# Reading the interface of a minibinder for demethylmenaquinone methyltransferase

The binder covers a largely hydrophobic surface of bacterial demethylmenaquinone methyltransferase, formed by helices, loops and a short stretch of strand, with charged residues at its edges. The 94-residue minibinder meets it with its first two helices. All structures and binding changes here come from a computational model, and none has been observed experimentally.

Target sequence: MSINKNPEKIKNMFDEISSYYDFMNNVISFGMHYVIKFLAIKELKIEPRTMILDLCCGTGDFTKIISKFYPRARIIGFDISEKMIKLAKIKNPLGVFMQGDCTDLPFEDGEFDYVTMGFGLRNIENRDEAISEIYKVLKKGGKFLQLDFGEHNFISKIFDFVVPLEVKLLKKEPQNYEYLLKSKNEFPEPDELIREFEKHGFKYVKKCCFLFGTISAQIVEK

Starting binder: DDDDDDDDDDDKEIEKQLKVFLAALKVLIDFLFKNPKLFKFFSEKMGDHLKNELGNAKTLAYYFKHNPKIMKLAKKIMKLIEEFFKRKEEEKKQ

Predicted starting complex, target first:
């Protein structure tokens, strides 16, 4: 392993991927993605000396927010993308991150007090298996926080129309926005997701709404 | 000792995002105030969601009360939403 990689080359790679990722998050959230993530995490009311698994952590926004505001909790960031894990480690060098598949978690039953997943569940083809794995690794009374697209309401429909036009005018990569809109519209509305979680044995705790309901968080308890 | 340098990247990111949201919300509400039919439609369809946004702004003001920039932005968002509901209530009197 090369420890002395060119720091400027690594920074430029991080800046390119980070800028694109942040741009997409800003489009999805009307520029509010970090505020929304913060508000969602606060609703979980994380207690000190607890174990937290942040699934689909990406470049580590949830992980960083939790580490900052709940420094007495222990957190593991988990993502299938080695590239995202590398960026997350650069952003938070003292953080604990693992690469892997959330449909086959390498943890014991009942290991975590909390599991979080921000803007990841819509990208999982076998959602049912991921939910089953999340239920397995949570302690009795443990909570799962899911944050993603919400209601398919009037504002969500305006978003579907405006974003493709904006992407074409700005000459950005249309495939990423086409996937984004498809995944958003195929993703279940919050009440349906809650029923999916309940089918796996979870109890409903709370539903939070953001950006006129177009983004939603659900908190469920084992 | 610059307290802004002690504010982490998270506080600066929140400030940046609230500025964008406030600007967008102001444009939307100013447009609705100029178009009574759209104001009524938005009030009926999105009123509960806008009330939820007021609650979100109050939560931000609470958690960031020691950050004057974030506090001021959150309060401006709250004031703008409260002005919307004042007008909604006055139009119901008629």
């Amino acid at each position: 392993m090369s420890i002395n990689k060119n720091p400027e080359k690594i920074k430029n790679m991080f800046d390119e991927i980070s800028s694109y990722y942040d741009f997409m998050n800003n489009v999805i959230s009307f520029g509010m993605h970090y505020v929304i993530k913060f508000l969602a995490i606060k609703e979980l009311k994380i207690e000190p000396r607890t174990m937290i698994l942040d699934l689909c952590c990406g470049t580590g926004d949830f992980t960083k927010i939790i580490s900052k505001f709940y420094p007495r909790a222990r957190i593991i960031g988990f993502d299938i993308s080695e590239k995202m894990i590398k960026l997350a480690k650069i952003k938070n060098p003292l953080g604990v991150f693992m690469q892997g598949d959330c449909t086959d978690l390498p943890f014991e039953d009942g290991e975590f007090d909390y599991v979080t997943m921000g803007f990841g569940l819509r990208n999982i083809e076998n959602r049912d298996e991921a939910i089953s794995e999340i239920y397995k690794v949570l302690k009795k009374g443990g909570k799962f926080l899911q944050l993603d697209f919400g209601e398919h309401n009037f504002i969500s429909k305006i978003f579907d129309f405006v974003v493709p036009l904006e992407v074409k005018l700005l000459k950005k990569e249309p495939q990423n926005y086409e996937y984004l809109l498809k995944s958003k519209n195929e993703f279940p509305e919050p009440d349906e997701l809650i029923r999916e979680f309940e089918k796996h044995g979870f109890k409903y705790v709370k539903k939070c709404c953001f950006l006129f309901g177009t983004i939603s968080a659900q908190i469920v308890e084992k | 000792d610059d307290d802004d340098d002690d504010d982490d990247d998270d506080d600066k990111e929140i400030e940046k995002q609230l500025k964008v949201f406030l600007a967008a919300l102001k444009v939307l509400i100013d447009f609705l105030f100029k178009n009574p039919k759209l104001f009524k439609f938005f009030s009926e369809k999105m009123g509960d969601h806008l009330k939820n946004e007021l609650g979100n702004a109050k939560t931000l003001a609470y958690y960031f009360k020691h950050n004057p920039k974030i506090m001021k932005l959150a309060k401006k968002i709250m004031k703008l939403i409260e002005e919307f509901f004042k007008r909604k209530e006055e139009e119901k009197k008629q």

Mutations are always in the binder, and the residues they contact belong to the target. Each mutant is made from and compared with the current lead, initially the starting binder.

## Mutant 1

In the first helix, Leu25 grazes target Phe212; in the second, Leu60 rests on target Val35, Phe38 and Leu39. What do p.Leu25Asn and p.Leu60Phe do?

Prediction: The mutant is much less likely to bind, by the model, and is dropped. No reliable pose emerges. Phenylalanine may crowd a site suited to leucine, or asparagine may disturb the binder's own packing.

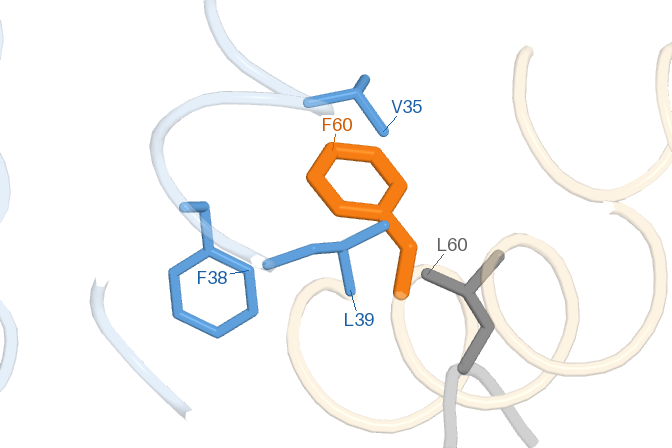
The p.Leu60Phe site beside target Val35, Phe38 and Leu39, with the old side chain gray, the new one orange and target residues blue. Throughout, dashed lines are the polar contacts of just the one model drawn; the text counts only contacts that most of the models share.

## Mutant 2

First-helix Val20 brushes target Phe30, and second-helix Leu50 lies against target Phe212. How does a mutant with p.Val20Gly and p.Leu50Met fare?

Prediction: The model rates it more likely to bind, and it becomes the current lead. Gly20 has no stable contact, while Met50 keeps Phe212. Flexible methionine may fit the ring better, but the contacts do not explain the gain.

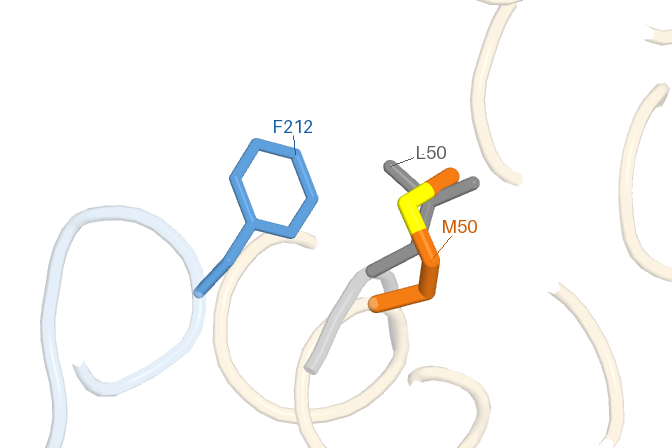
The p.Leu50Met site beside target Phe212.

## Mutant 3

Along the second helix, His49 hydrogen-bonds to target Glu151 and touches Cys209, Phe212 and Gly213, while Glu53 bonds to the backbone of target Leu211 and Phe212. Leu60 and Phe64 share target Phe38. What follows from p.His49Thr, p.Glu53Ala, p.Leu60Phe and p.Phe64Met?

Prediction: Binding is far less likely, by the model, which cannot place the binder confidently. Alanine cannot make Glu53's hydrogen bonds, and threonine may not reach Glu151, though any of the four mutations could be responsible.

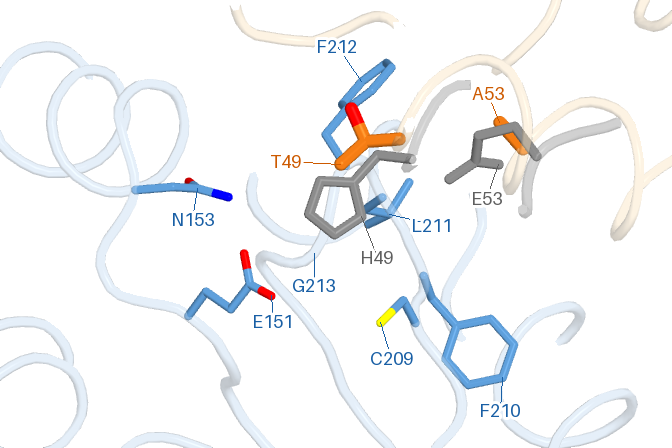
The p.His49Thr and p.Glu53Ala sites near target Glu151, Leu211 and Phe212.

## Mutant 4

First-helix Phe21 sits against target Met32 and Leu211, and second-helix Asn52 just reaches target Cys209. What is the effect of p.Phe21Arg with p.Asn52Glu?

Prediction: This mutant is less likely to bind in the model. Glu52 gains a hydrogen bond to the Cys209 backbone, but Arg21 keeps only Met32. Placing a charge on a hydrophobic patch probably costs more than the new bond returns.

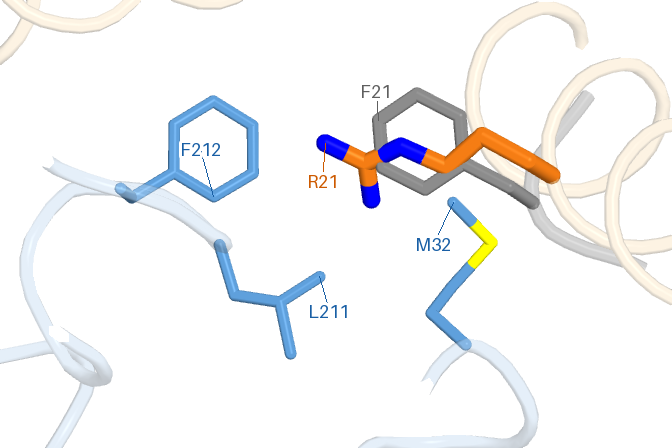
The p.Phe21Arg site near target Met32, Leu211 and Phe212.

## Mutant 5

Asp10, in the first helix, touches target Tyr34 and forms salt bridges with target Lys64 and Lys68. Leu60 contacts target Val35, Phe38 and Leu39. What happens with p.Asp10Asn and p.Leu60Tyr?

Prediction: By the model, binding becomes less likely. Asn10 hydrogen-bonds to Tyr34 but forfeits both salt bridges, although binder Asp6 picks up Lys64. Tyr60 loses Phe38. Both the missing charge and the bulkier ring could contribute.

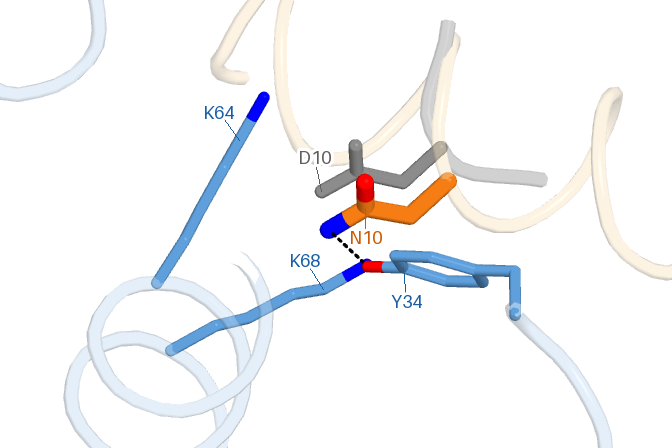
The p.Asp10Asn site near target Tyr34, Lys64 and Lys68.

## Mutant 6

In the first helix, Ile14 leans on target Tyr34 and Val35, and Gln17 hydrogen-bonds to the target backbone from His33 to Val35. In the second, Asn56 contacts target Leu39, Cys209 and Phe210, and Tyr63 meets target Phe38 and Lys42. What results from p.Ile14Met, p.Gln17Glu, p.Asn56Ala and p.Tyr63Phe?

Prediction: The model finds the mutant much less likely to bind and settles on no trustworthy pose. A partly buried charge at 17 or the loss of Asn56's amide is a plausible cause.

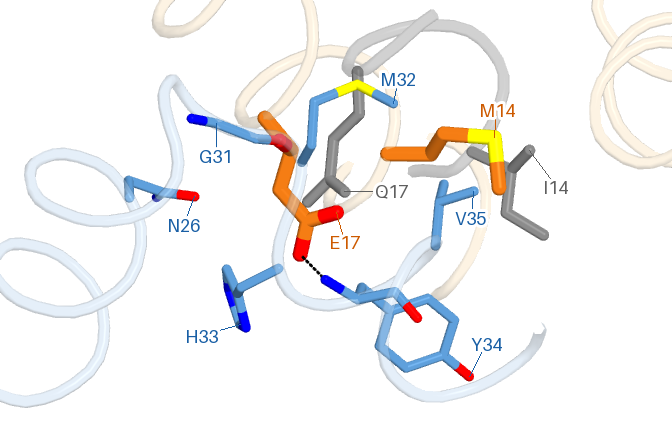
The p.Gln17Glu and p.Ile14Met sites near target His33, Tyr34 and Val35.

## Mutant 7

Besides its hydrogen bonds, Gln17 touches target Gly31, Met32, Tyr34 and Val35. Tyr63 lies across target Phe38 and Lys42. How do p.Gln17Phe and p.Tyr63Asp affect binding?

Prediction: They make it far less likely, by the model. Phe17 contacts target Met32, Val35 and Leu211, and Asp63 forms a salt bridge with Lys42. However, the pose shifts, and binder Glu13, Leu18 and Phe21 each lose a contact. The ring at 17 may push the first helix aside.

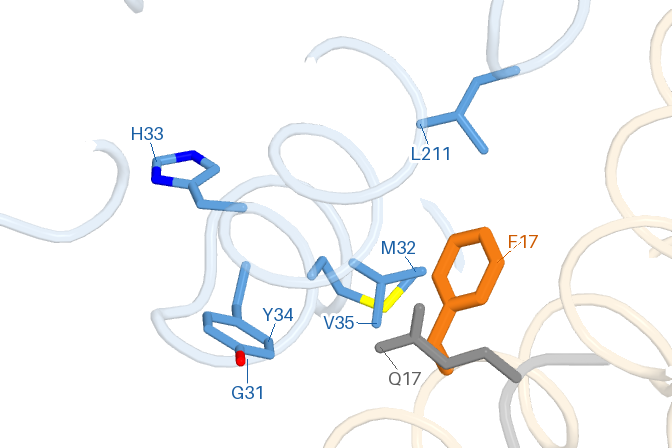
The p.Gln17Phe site near target Met32, Val35 and Leu211.

## Mutant 8

Phe21 spans target Met32 and Leu211, while second-helix Met46 covers target Asn153, Phe154 and Ile155. What do p.Phe21Leu and p.Met46Gln bring?

Prediction: The result is less likely to bind, according to the model. Leu21 retains only Met32, and Gln46 only Phe154. Leucine seems too short to reach Leu211, and polar glutamine probably suits this greasy site less than methionine does.

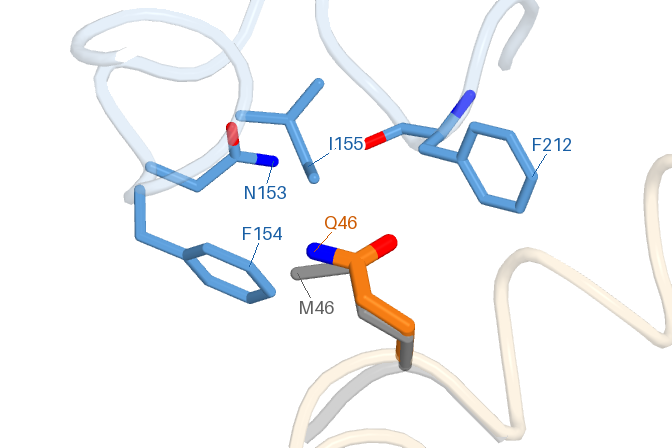
The p.Met46Gln site near target Asn153, Phe154, Ile155 and Phe212.

## Mutant 9

The current lead still has Phe21 on target Met32 and Leu211, and Met46 on target Asn153 to Ile155. What if p.Phe21Glu accompanies p.Met46Gln?

Prediction: The modelled likelihood of binding falls sharply. Glu21 touches only Met32, and Gln46 merely skims target Asn153 and Phe212. Mutants 8 and 9 differ only at position 21, so the steeper fall suggests that this hydrophobic site tolerates glutamate less than leucine.

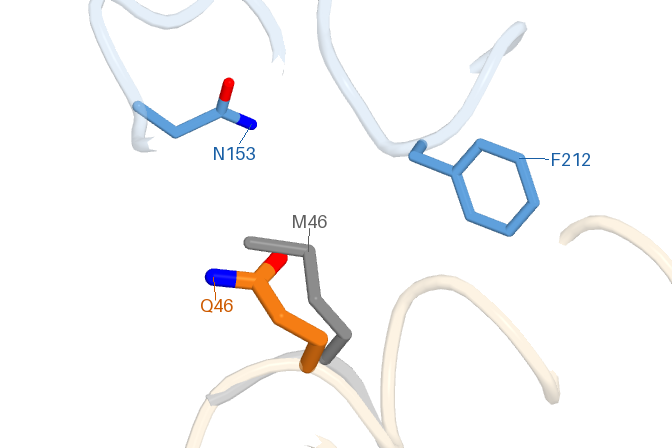
The p.Met46Gln site near target Asn153 and Phe212, with the old binder superimposed on the new pose.

## Mutant 10

Gln17 bonds to the target backbone from His33 to Val35, and Phe21 contacts target Met32 and Leu211. His49 hydrogen-bonds to target Glu151, and Asn52 grazes target Cys209. What comes of p.Gln17Pro, p.Phe21Tyr, p.His49Lys and p.Asn52Asp?

Prediction: This mutant is more likely to bind, by the model, and becomes the current lead, retaining Gly20 and Met50. Pro17 gives up the hydrogen bonds but stays against target Gly31 and Met32. Tyr21 preserves both contacts, Asp52 settles against Cys209, and Lys49 forms a salt bridge with Glu151. That charge pairing is a plausible benefit, but no mutation can be credited alone.

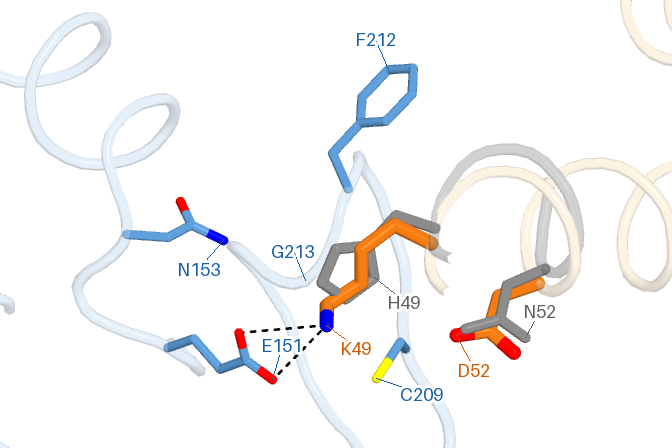
The p.His49Lys and p.Asn52Asp sites near target Glu151, Cys209 and Phe212.

## Mutant 11

Asp52 touches target Cys209, Glu53 bonds to the backbone of target Leu211 and Phe212, and Asn56 bonds to that of Cys209. Leu60 sits on target Val35, Phe38 and Leu39. How do p.Asp52Asn, p.Glu53Gln, p.Asn56Gln and p.Leu60Phe fare together?

Prediction: The model makes binding much less likely. Gln56 and Phe60 keep their predecessors' partners, and Asn52 bonds to the Cys209 backbone, but Gln53 loses both hydrogen bonds. A carboxylate probably accepts bonds from this loop better than an amide, and the ring at 60 may add strain.

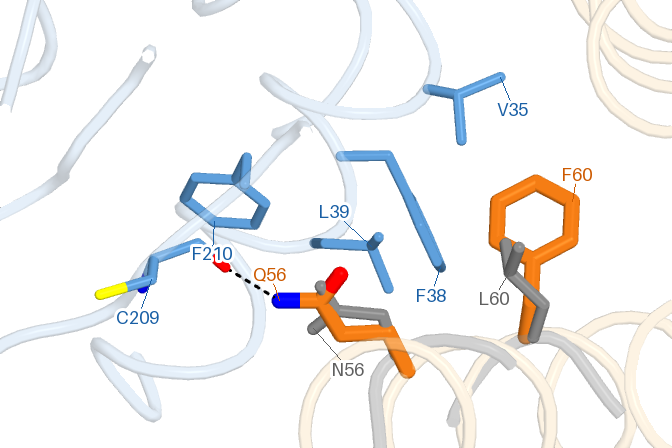
The p.Asn56Gln and p.Leu60Phe sites near target Val35, Phe38, Leu39, Cys209 and Phe210.

## Mutant 12

First-helix Glu13 touches target Tyr34 and pairs with target Lys64. Pro17 and Leu18 meet target Met32, and Asp52 meets target Cys209. What do p.Glu13Tyr, p.Pro17Val, p.Leu18Tyr and p.Asp52Leu change?

Prediction: The mutant is far less likely to bind, by the model. Tyr13 hydrogen-bonds to target Asn26, Gly31 and His33, Tyr18 adds target Val35, and Val17 and Leu52 keep the old contacts. The Lys64 salt bridge disappears, however, and binder Leu60 loses Val35. The added bulk may unsettle neighboring packing.

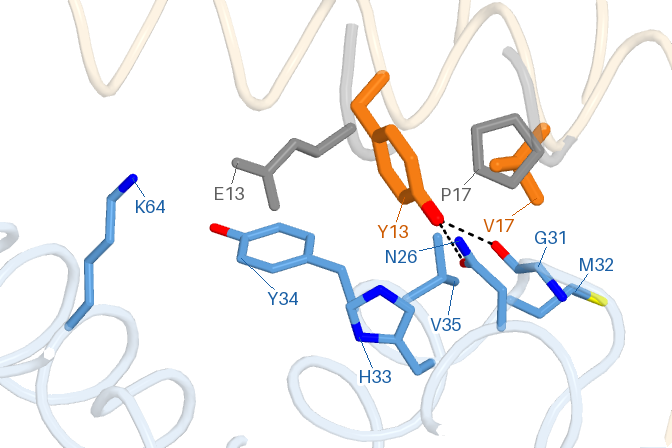
The p.Glu13Tyr and p.Pro17Val sites near target Asn26, Gly31, Met32, His33, Tyr34 and Lys64.

## Mutant 13

Pro17 rests on target Gly31 and Met32, Lys49 pairs with target Glu151, and Met50 touches target Phe212. Third-helix Lys86 has no stable target contact. What follows from p.Pro17Gln, p.Lys49Asp, p.Met50Gln and p.Lys86Arg?

Prediction: In the model, the chance of binding drops steeply. Gln17 regains its hydrogen bonds, but Asp49 keeps only target Cys209, and neither Gln50 nor Arg86 contacts the target steadily. Repulsion from Glu151 and lost packing on Phe212 are likely costs.

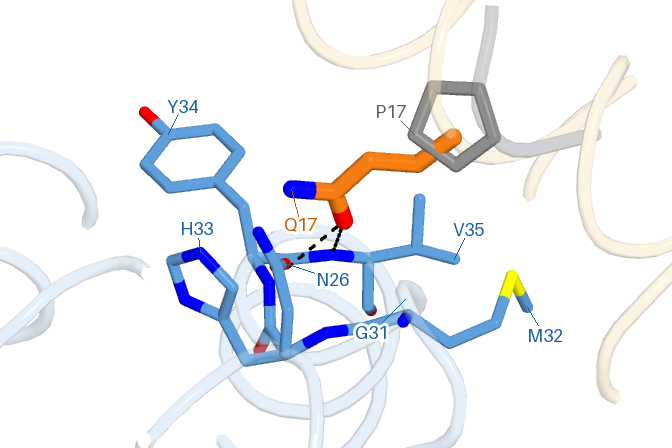
The p.Pro17Gln site near target Gly31, Met32, His33, Tyr34 and Val35.

## Mutant 14

In the first helix, Ile14 contacts target Tyr34 and Val35, and Leu28 contacts target Phe212. What is the effect of p.Ile14Val and p.Leu28Gln?

Prediction: Binding is much less likely, by the model. Val14 loses Val35, Gln28 touches target Ile155 as well as Phe212, and the pose shifts. A shorter side chain at one site and a polar one at the other may loosen the helix's hydrophobic fit.

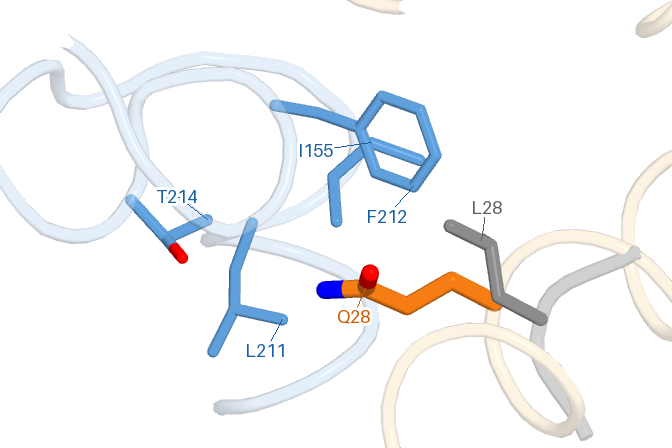
The p.Leu28Gln site near target Ile155 and Phe212, with the old binder superimposed on the new pose.

## Mutant 15

Pro17 lies against target Gly31 and Met32, and Met46 against target Asn153, Phe154 and Ile155. What happens with p.Pro17Phe and p.Met46Tyr?

Prediction: The model judges this mutant far less likely to bind. Phe17 keeps proline's partners, but binder Leu18 and Tyr21 lose Met32, and Tyr46 retains only Phe154. The ring at 17 may displace its neighbors, while tyrosine, like glutamine, seems unable to match methionine's fit at 46.

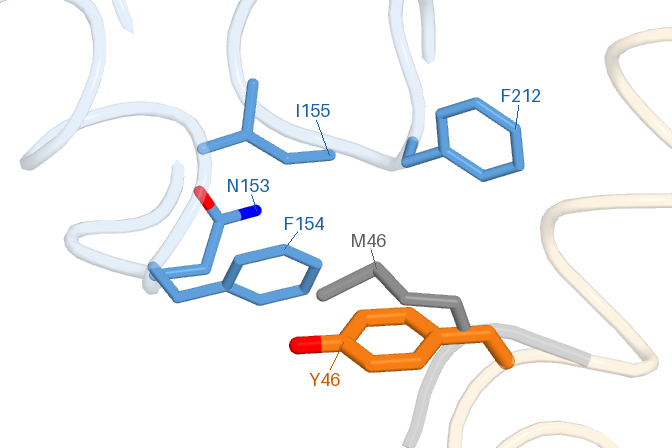
The p.Met46Tyr site near target Asn153, Phe154, Ile155 and Phe212.

## Mutant 16

Asp10, Glu13 and Lys49 form salt bridges with target Lys68, Lys64 and Glu151, respectively. The binder's second-helix Phe42 touches target Phe154 and Phe212. What results from p.Asp10Val, p.Glu13Asp, p.Phe42Tyr and p.Lys49Gln?

Prediction: The mutant is much less likely to bind, by the model. All three salt bridges vanish, although Gln49 hydrogen-bonds to Glu151. Tyr42 loses Phe212, and binder Phe41 and Met46 lose Phe154. Weaker charge pairing and disturbed aromatic packing probably both contribute.

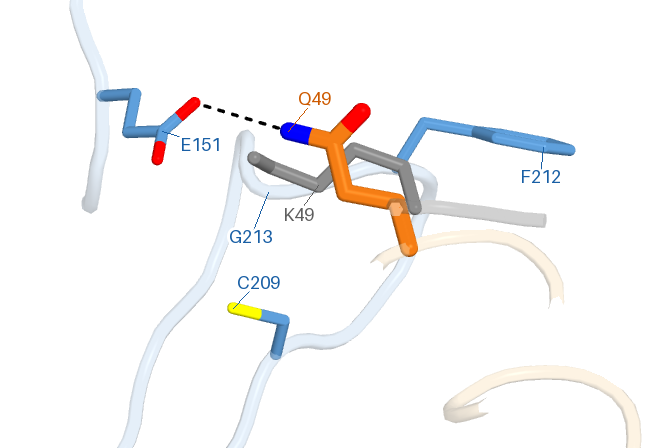
The p.Lys49Gln site near target Glu151, Cys209, Phe212 and Gly213.

## What this target wants from a binder

The best design overall is mutant 10, predicted to be more likely to bind than the starting binder, with a confidently modelled interface. It carries p.Gln17Pro, p.Val20Gly, p.Phe21Tyr, p.His49Lys, p.Leu50Met and p.Asn52Asp.

Final binder: DDDDDDDDDDDKEIEKPLKGYLAALKVLIDFLFKNPKLFKFFSEKMGDKMKDELGNAKTLAYYFKHNPKIMKLAKKIMKLIEEFFKRKEEEKKQ

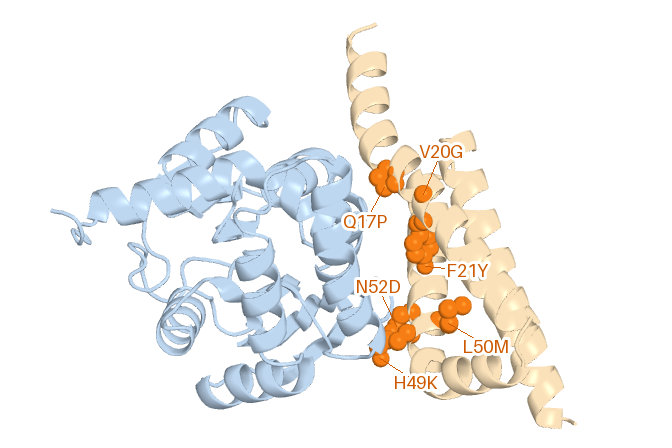
The whole final complex, with the target pale blue, the binder pale orange and side chains that differ from the start shown as orange spheres.

Because the mutations come in groups, preferences at single positions remain inferences. The predictions favor closely fitted hydrophobic side chains. Binder Ile14 and Leu60 cover target Val35 and its neighbors, and an aromatic residue at 21 spans target Met32 and Leu211. Binder Leu28, Phe42, Met46 and Met50 cover the patch around target Phe154 and Phe212. Position 17 accommodates compact proline or hydrogen-bonding glutamine.

Among polar contacts, the predictions favor binder Asp10 and Glu13 facing target Lys68 and Lys64, and Lys49 facing target Glu151. They also favor keeping binder Glu53 and Asn56 bonded to the target backbone between Cys209 and Phe212.

They disfavor aromatic rings at 17, 46 or 60, a charge at 21, an acid at 49, and glutamine at 28, 46 or 50. New hydrogen bonds or salt bridges do not appear to make up for disrupted hydrophobic packing.